The target is a HicB family antitoxin from a type II toxin-antitoxin system of Blautia obeum. The site on it spans a set of strands, a neighbouring helical surface and the loops beside them, and the binder is a nanobody of 124 residues. Every structure and every change in binding described here is computed by a model, not measured.

Target sequence: MNYCIMMKYSAKENCYIVTVPDLPGCMADGKSPNEAYENVKNVIQEWIDTAMAAGRTIPEPSFGQDNF

Starting nanobody: QVQLVESGGGLVQAGDSLRLACAASGITDSIRTMGWFRQAPGKEREYIARIIITYDKTYYADSVKGRYTISRDNAKNTAYLQMNSLKPEDTANYYCAATRSIIADDDDAYYAYWGQGTQVTVSS

Residues are numbered sequentially along each chain, not by an antibody scheme. Each variant makes a replacement in the nanobody and is compared with the current lead, which at first is the starting design.

In CDR3, Ile102 lies against the target's Met27, Ala28 and Asp29, with a backbone-to-backbone hydrogen bond to Met27. Would Ile102→Val be considered an affinity-maturing change? No, it sharply erodes predicted affinity. The model finds no reliable pose. Valine is just a carbon shorter, which suggests that the fit here is exacting.

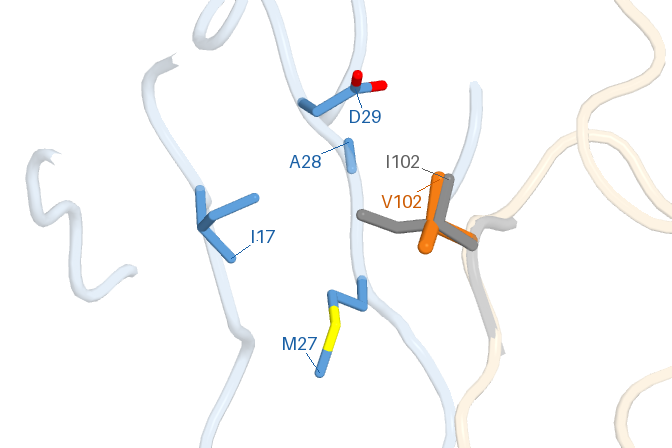
Ile102→Val is laid onto the earlier design's pose, with the old side chain gray, the new one orange and the target's Ile17, Met27, Ala28 and Asp29 blue. Here and below, any dashes link polar atoms that lie close in one sampled model; only those that persist from model to model count as bonds in the text.

Can Ile102→Tyr, which brings a ring to that same target strand, out-bind the current lead? No, it is predicted to fall far short. Its placement is uncertain, perhaps because the ring crowds the backbone pairing.

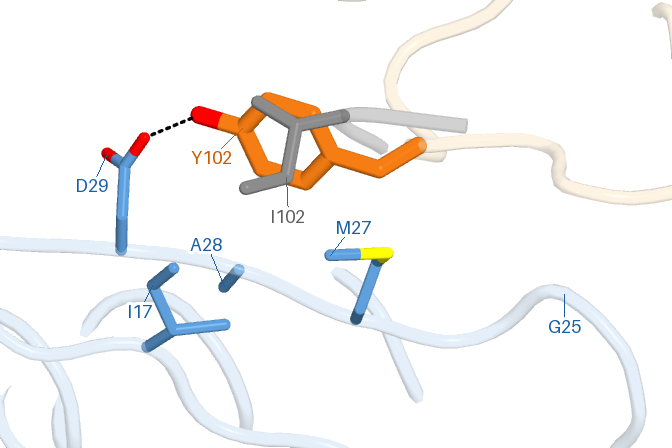
Ile102→Tyr is shown with the target's Ile17, Gly25, Met27, Ala28 and Asp29.

Tyr111, also in CDR3, only grazes the target's Thr50. Does Tyr111→Glu make this nanobody a better binder? No, a much worse one by prediction, with no dependable pose. So light a contact hardly explains the loss, though the new charge may be unwelcome near the target's Glu46.

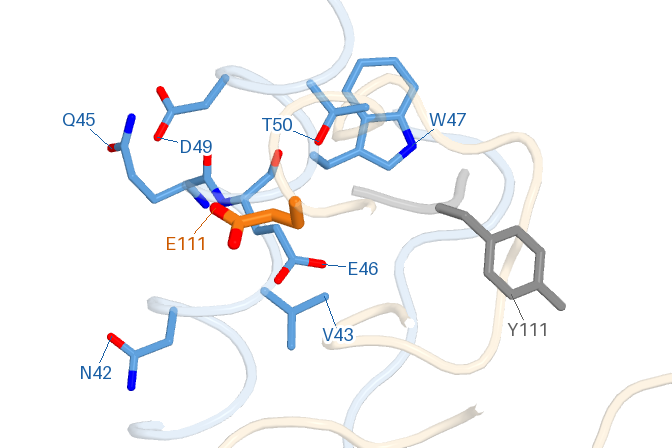
Tyr111→Glu is laid onto the earlier pose, near target residues including Glu46, Asp49 and Thr50.

Ile102 rests on a target strand that includes the acidic Asp29. Would Ile102→Arg count as affinity maturation? No, computed affinity drops steeply. No clear binding arrangement emerges, and any attraction to Asp29 apparently cannot make up for isoleucine's compact packing.

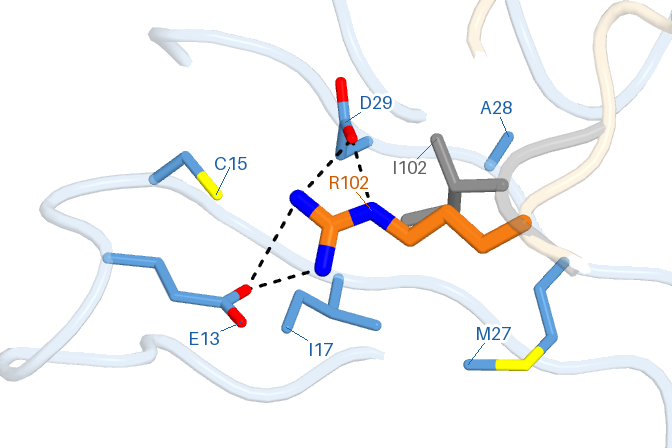
Ile102→Arg appears among target residues including Glu13, Met27 and Asp29.

Ala109 in CDR3 makes a backbone hydrogen bond to the target's Arg56. Can the Ala109→Gly variant out-bind the current lead? No, the model puts it far behind and cannot place it with confidence. Glycine has the same backbone atoms to offer, so the cost may come from a floppier loop.

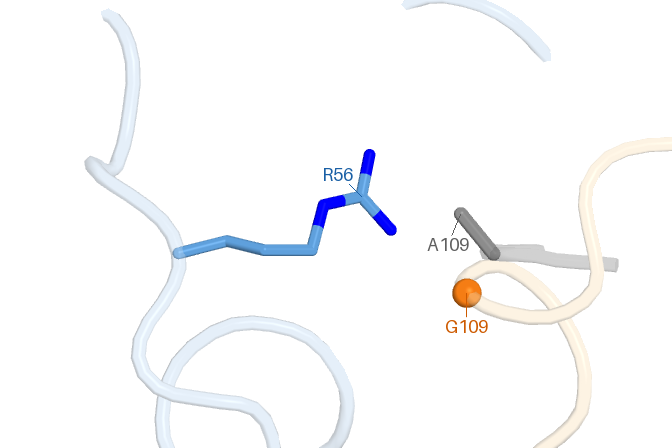
Ala109→Gly is shown beside the target's Arg56.

Does Tyr111→Leu, an uncharged replacement for the residue brushing the target's Thr50, make a better binder? No, it is predicted to make a worse one. The pose is again unresolved. With both leucine and glutamate losing, tyrosine may matter for the shape of CDR3.

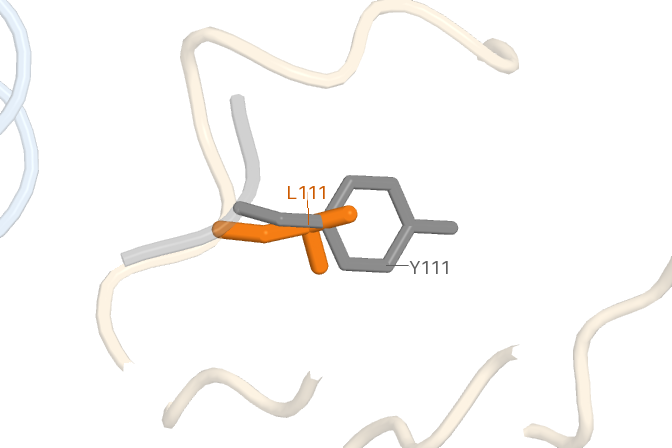
Tyr111→Leu is shown with no target residue close enough to draw.

Would Ile102→Ser, putting a small polar group where isoleucine meets the target's Met27, Ala28 and Asp29, mature affinity? No, it erodes modelled affinity severely. The complex has no trustworthy pose, and serine probably leaves too little nonpolar surface to cover the strand.

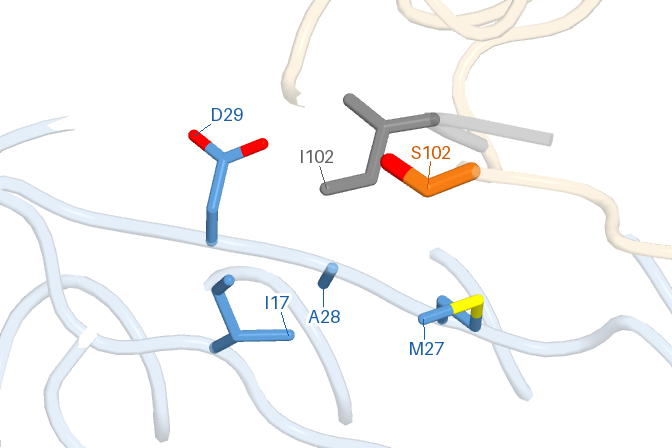
Ile102→Ser is shown with the target's Ile17, Met27, Ala28 and Asp29.

Ala109 engages the target's Arg56 through its backbone alone. Can the Ala109→Trp variant out-bind the current lead? Yes, by prediction it can, and it becomes the current lead. Trp109 settles against the target's Trp47, Ala51, Ala54 and Arg56, and its backbone now hydrogen-bonds to Thr50. The broad indole ring likely covers helical surface that alanine cannot reach, outweighing a lost contact between the binder's Tyr110 and the target's Pro24.

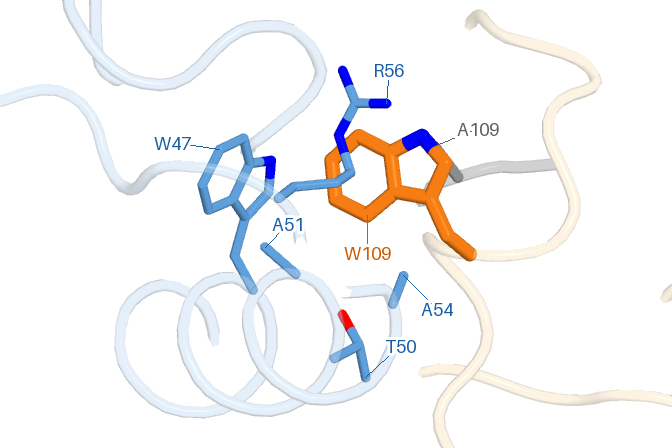
Ala109→Trp is shown with the target's Trp47, Thr50, Ala51, Ala54 and Arg56.

Thr99 in CDR3 hydrogen-bonds to the target's Glu46. Does Thr99→Leu make this nanobody a better binder? No, a far worse one in the model. Leucine merely skims Glu46, and the binder's Trp109 loses touch with the target's Ala54. The likely cost is that a carboxylate is offered hydrocarbon in place of a hydroxyl partner.

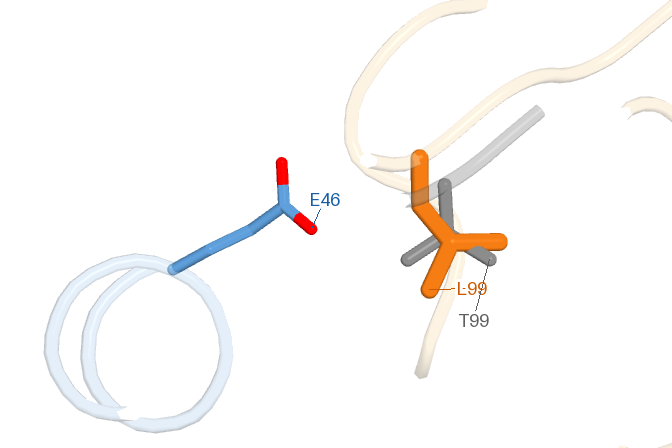
Thr99→Leu is shown beside the target's Glu46.

Over in CDR1, Arg32 forms a salt bridge with the target's Asp29. Would Arg32→Trp be an affinity-maturing change? No, predicted affinity falls heavily, and the binding mode is left in doubt. Tryptophan cannot supply the positive charge that this acidic spot seems to need.

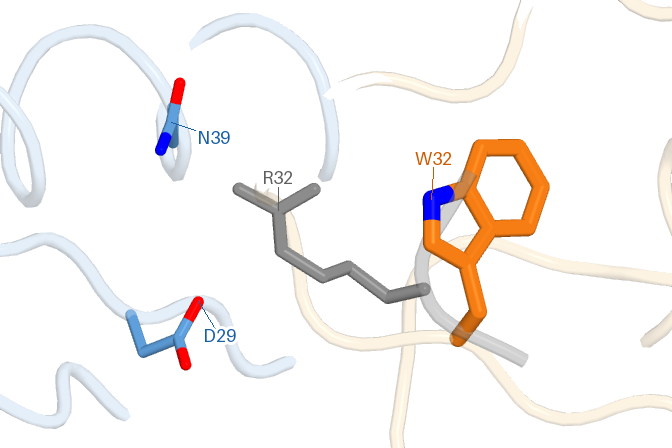
Arg32→Trp is shown with the target's Asp29 and Asn39.

Ser101 in CDR3 hydrogen-bonds to the target's backbone at Gly25 and Met27. Can the Ser101→Ile variant out-bind the current lead? No, it is expected to fall far short. No convincing pose is found. Isoleucine lacks the hydroxyl and is probably too bulky so close to the target's main chain.

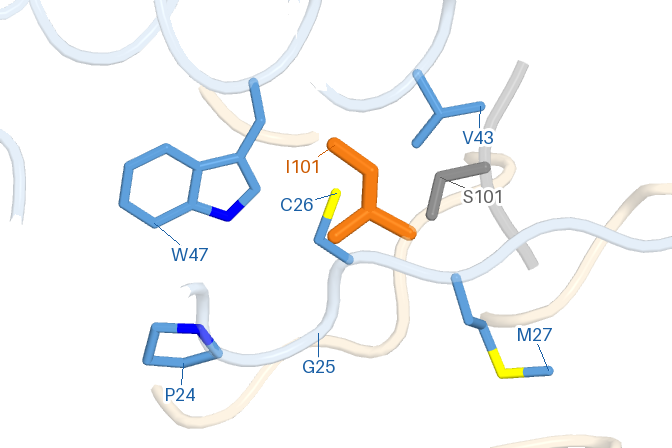
Ser101→Ile appears among target residues including Gly25, Met27, Val43 and Trp47.

Does Ser101→Lys, which offers those same backbone groups a different hydrogen-bond donor, make a better binder? No, the prediction is a much worse one, without a settled pose. Both replacements are larger than serine, which points to limited room here.

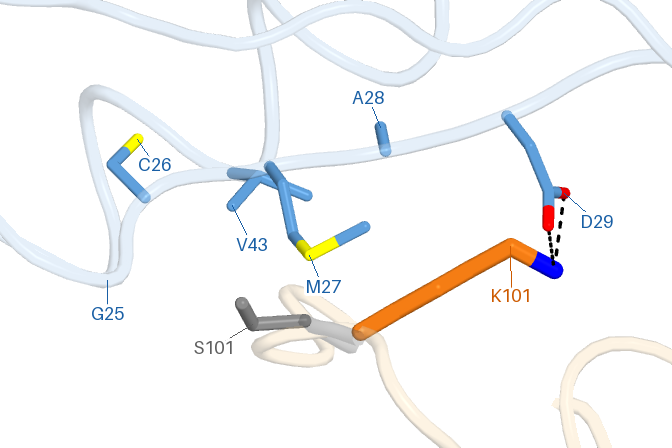
Ser101→Lys appears among target residues including Gly25, Met27 and Asp29.

Trp109 leans on the target's Trp47, Ala51, Ala54 and Arg56. Would Trp109→Glu mature affinity? No, it greatly erodes computed affinity, and the nanobody cannot be placed reliably. Glutamate could in principle pair with Arg56, but this largely nonpolar patch seems to prefer being covered by a ring.

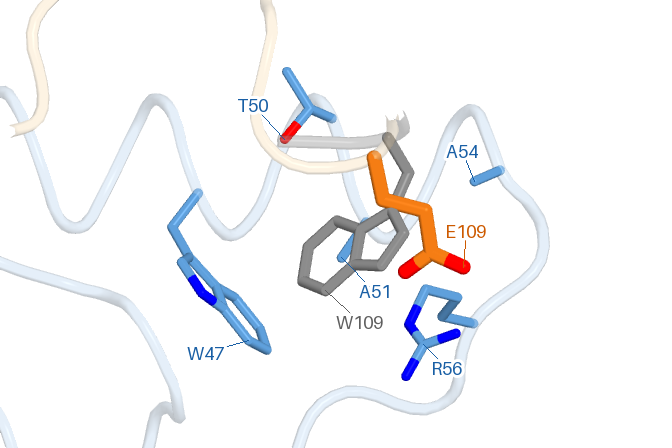
Trp109→Glu is laid onto the earlier pose beside the target's Trp47, Thr50, Ala51, Ala54 and Arg56.

Can Ile102→Trp, setting an indole where isoleucine touches the target's Met27, Ala28 and Asp29, out-bind the current lead? No, it trails by a wide predicted margin, with an uncertain pose. Smaller, larger and charged side chains all lose here, so the backbone pairing may depend on isoleucine's particular shape.

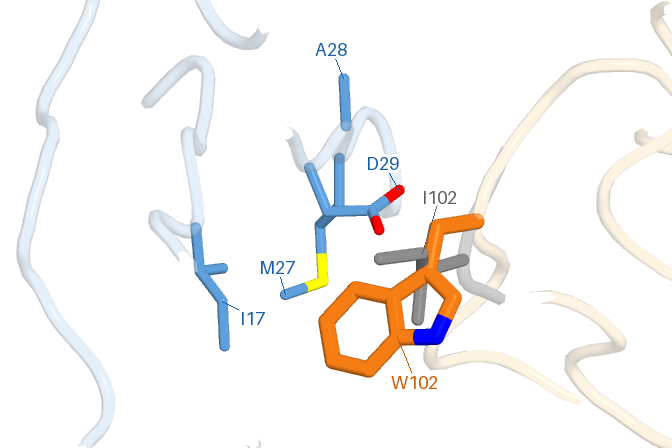
Ile102→Trp is shown with the target's Ile17, Met27, Ala28 and Asp29.

In CDR2, Tyr55 sits against the target's Glu13, Cys15 and Asp29 and hydrogen-bonds to Asp29. Does Tyr55→Trp make this nanobody a better binder? Yes, a far better one by prediction, and the replacement joins Trp109 in the current lead. Trp55 keeps the hydrogen bond and now presses on the target's Glu13 and Ile17. Elsewhere, the binder's Arg32 gains a salt bridge to the target's Glu35 and the binder's Thr54 a hydrogen bond to Asp29, while Trp109 slips off the target's Ala54. The larger ring may seat the nanobody in a way that helps its polar neighbours engage.

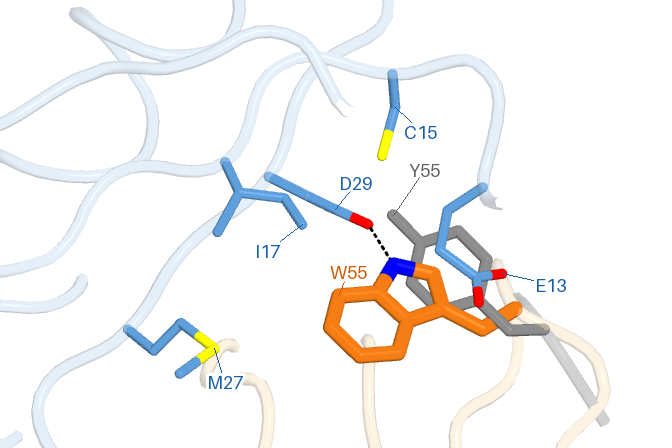
Tyr55→Trp is shown with the target's Glu13, Cys15, Ile17, Met27 and Asp29.

Ala104 in CDR3 has no lasting contact with the target. Would Ala104→Lys be considered an affinity-maturing change? Yes, it matures predicted affinity and is carried forward. Lys104 lies against the target's Met27, which the binder's Trp55 now reaches too. No new salt bridge appears, so the benefit plausibly comes from lysine's long hydrocarbon stem.

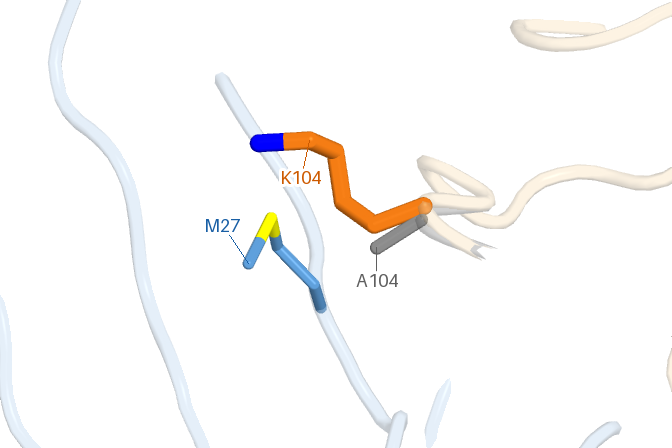
Ala104→Lys is shown beside the target's Met27.

Tyr111 still makes only glancing contact with the target's Thr50. Can the Tyr111→Trp variant out-bind the current lead? No, in the model it falls short. Tryptophan touches Thr50 just as lightly, so the contacts do not explain the preference for tyrosine.

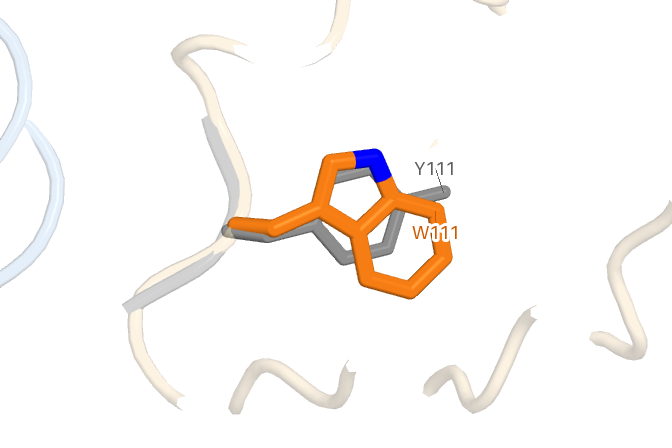
Tyr111→Trp is shown with no target residue near enough to draw.

Trp109 now covers the target's Trp47, Ala51 and Arg56, with a backbone hydrogen bond to Thr50. Does Trp109→Asn make a better binder? No, a worse one is predicted. Asn109 makes only a backbone hydrogen bond to Arg56, as alanine does in the starting design. The binder's Tyr110 regains the target's Pro24, but Arg32 and Trp55 lose their respective target partners Glu35 and Met27. This again suggests that the ring's packing matters, with effects that spread across the interface.

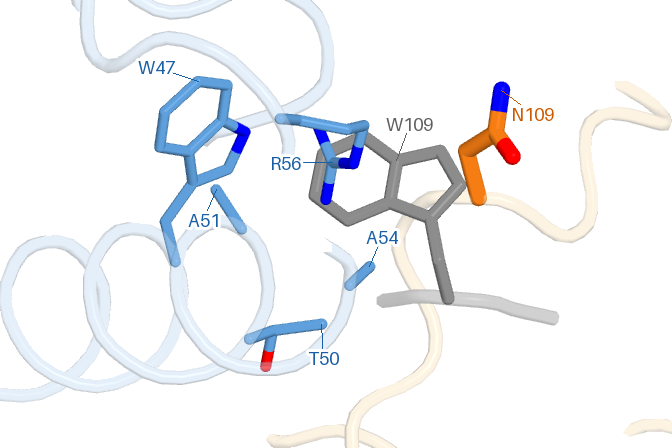
Trp109→Asn is shown with the target's Trp47, Thr50, Ala51, Ala54 and Arg56.

Trp55 contacts the target's Glu13, Ile17 and Met27 and hydrogen-bonds to Asp29. Would Trp55→Phe mature affinity? No, it erodes predicted affinity. Phe55 meets the target's Glu13, Cys15 and Ile17 but has no donor for Asp29, and the binder's Arg32 loses its bridge to the target's Glu35. Taken with tyrosine, this suggests that the position rewards a large ring and a hydrogen-bond donor together.

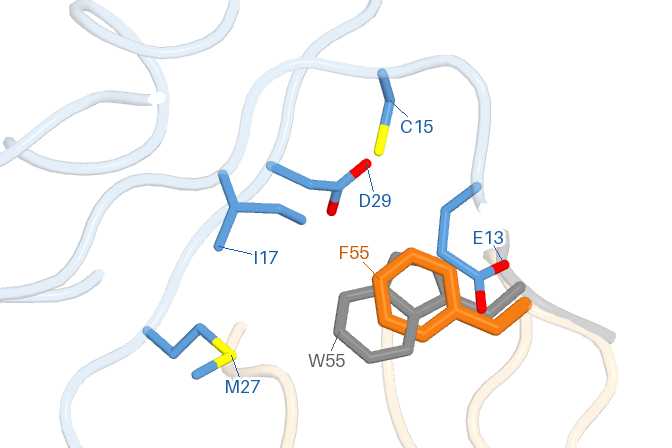
Trp55→Phe is shown with the target's Glu13, Cys15, Ile17, Met27 and Asp29.

The best design overall carries Tyr55→Trp, Ala104→Lys and Ala109→Trp. It is predicted to bind far better than the starting nanobody, and its interface is modelled with confidence.

Final sequence: QVQLVESGGGLVQAGDSLRLACAASGITDSIRTMGWFRQAPGKEREYIARIIITWDKTYYADSVKGRYTISRDNAKNTAYLQMNSLKPEDTANYYCAATRSIIKDDDDWYYAYWGQGTQVTVSS

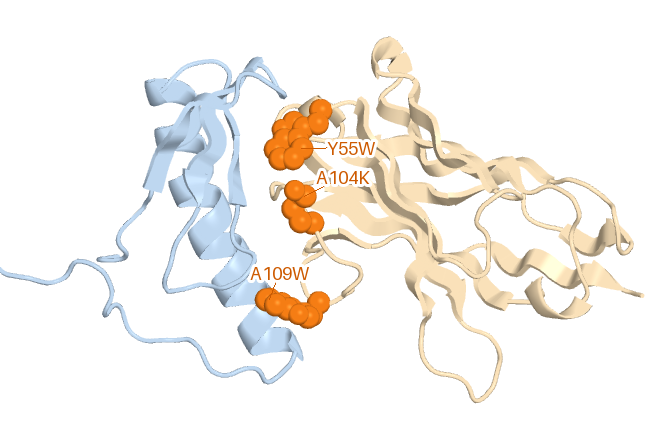
The whole final complex is shown with the target pale blue, the binder pale orange and the side chains that differ from the start as orange spheres.

So what does this target want from a binder? Along its strands, the predictions favor close packing with partners for the acidic residues. On the binder, that means isoleucine at 102, pairing backbones with the target's Met27, a long side chain such as lysine at 104, and tryptophan at 55, which both packs and donates a hydrogen bond to the target's Asp29. Around them, the binder's Arg32, Thr54 and Lys57 supply charges and hydrogen bonds for the target's Asp29, Glu35 and Glu13.

On the helical side, the predictions favor a broad aromatic at binder position 109, which joins Tyr110 against the target's Trp47, and polar partners for the target's Glu46, provided by the binder's Thr99 and Arg100. They also favor keeping the binder's Tyr111, despite its faint contact, and the small Ser101, although its hydrogen bonds are not among the final design's steady contacts.

What they disfavor in the binder is reshaping Ile102, enlarging Ser101, putting glycine or a smaller polar residue at 109, and removing the charge or hydrogen-bond donor that positions 32, 55 and 99 present to the target's carboxylates.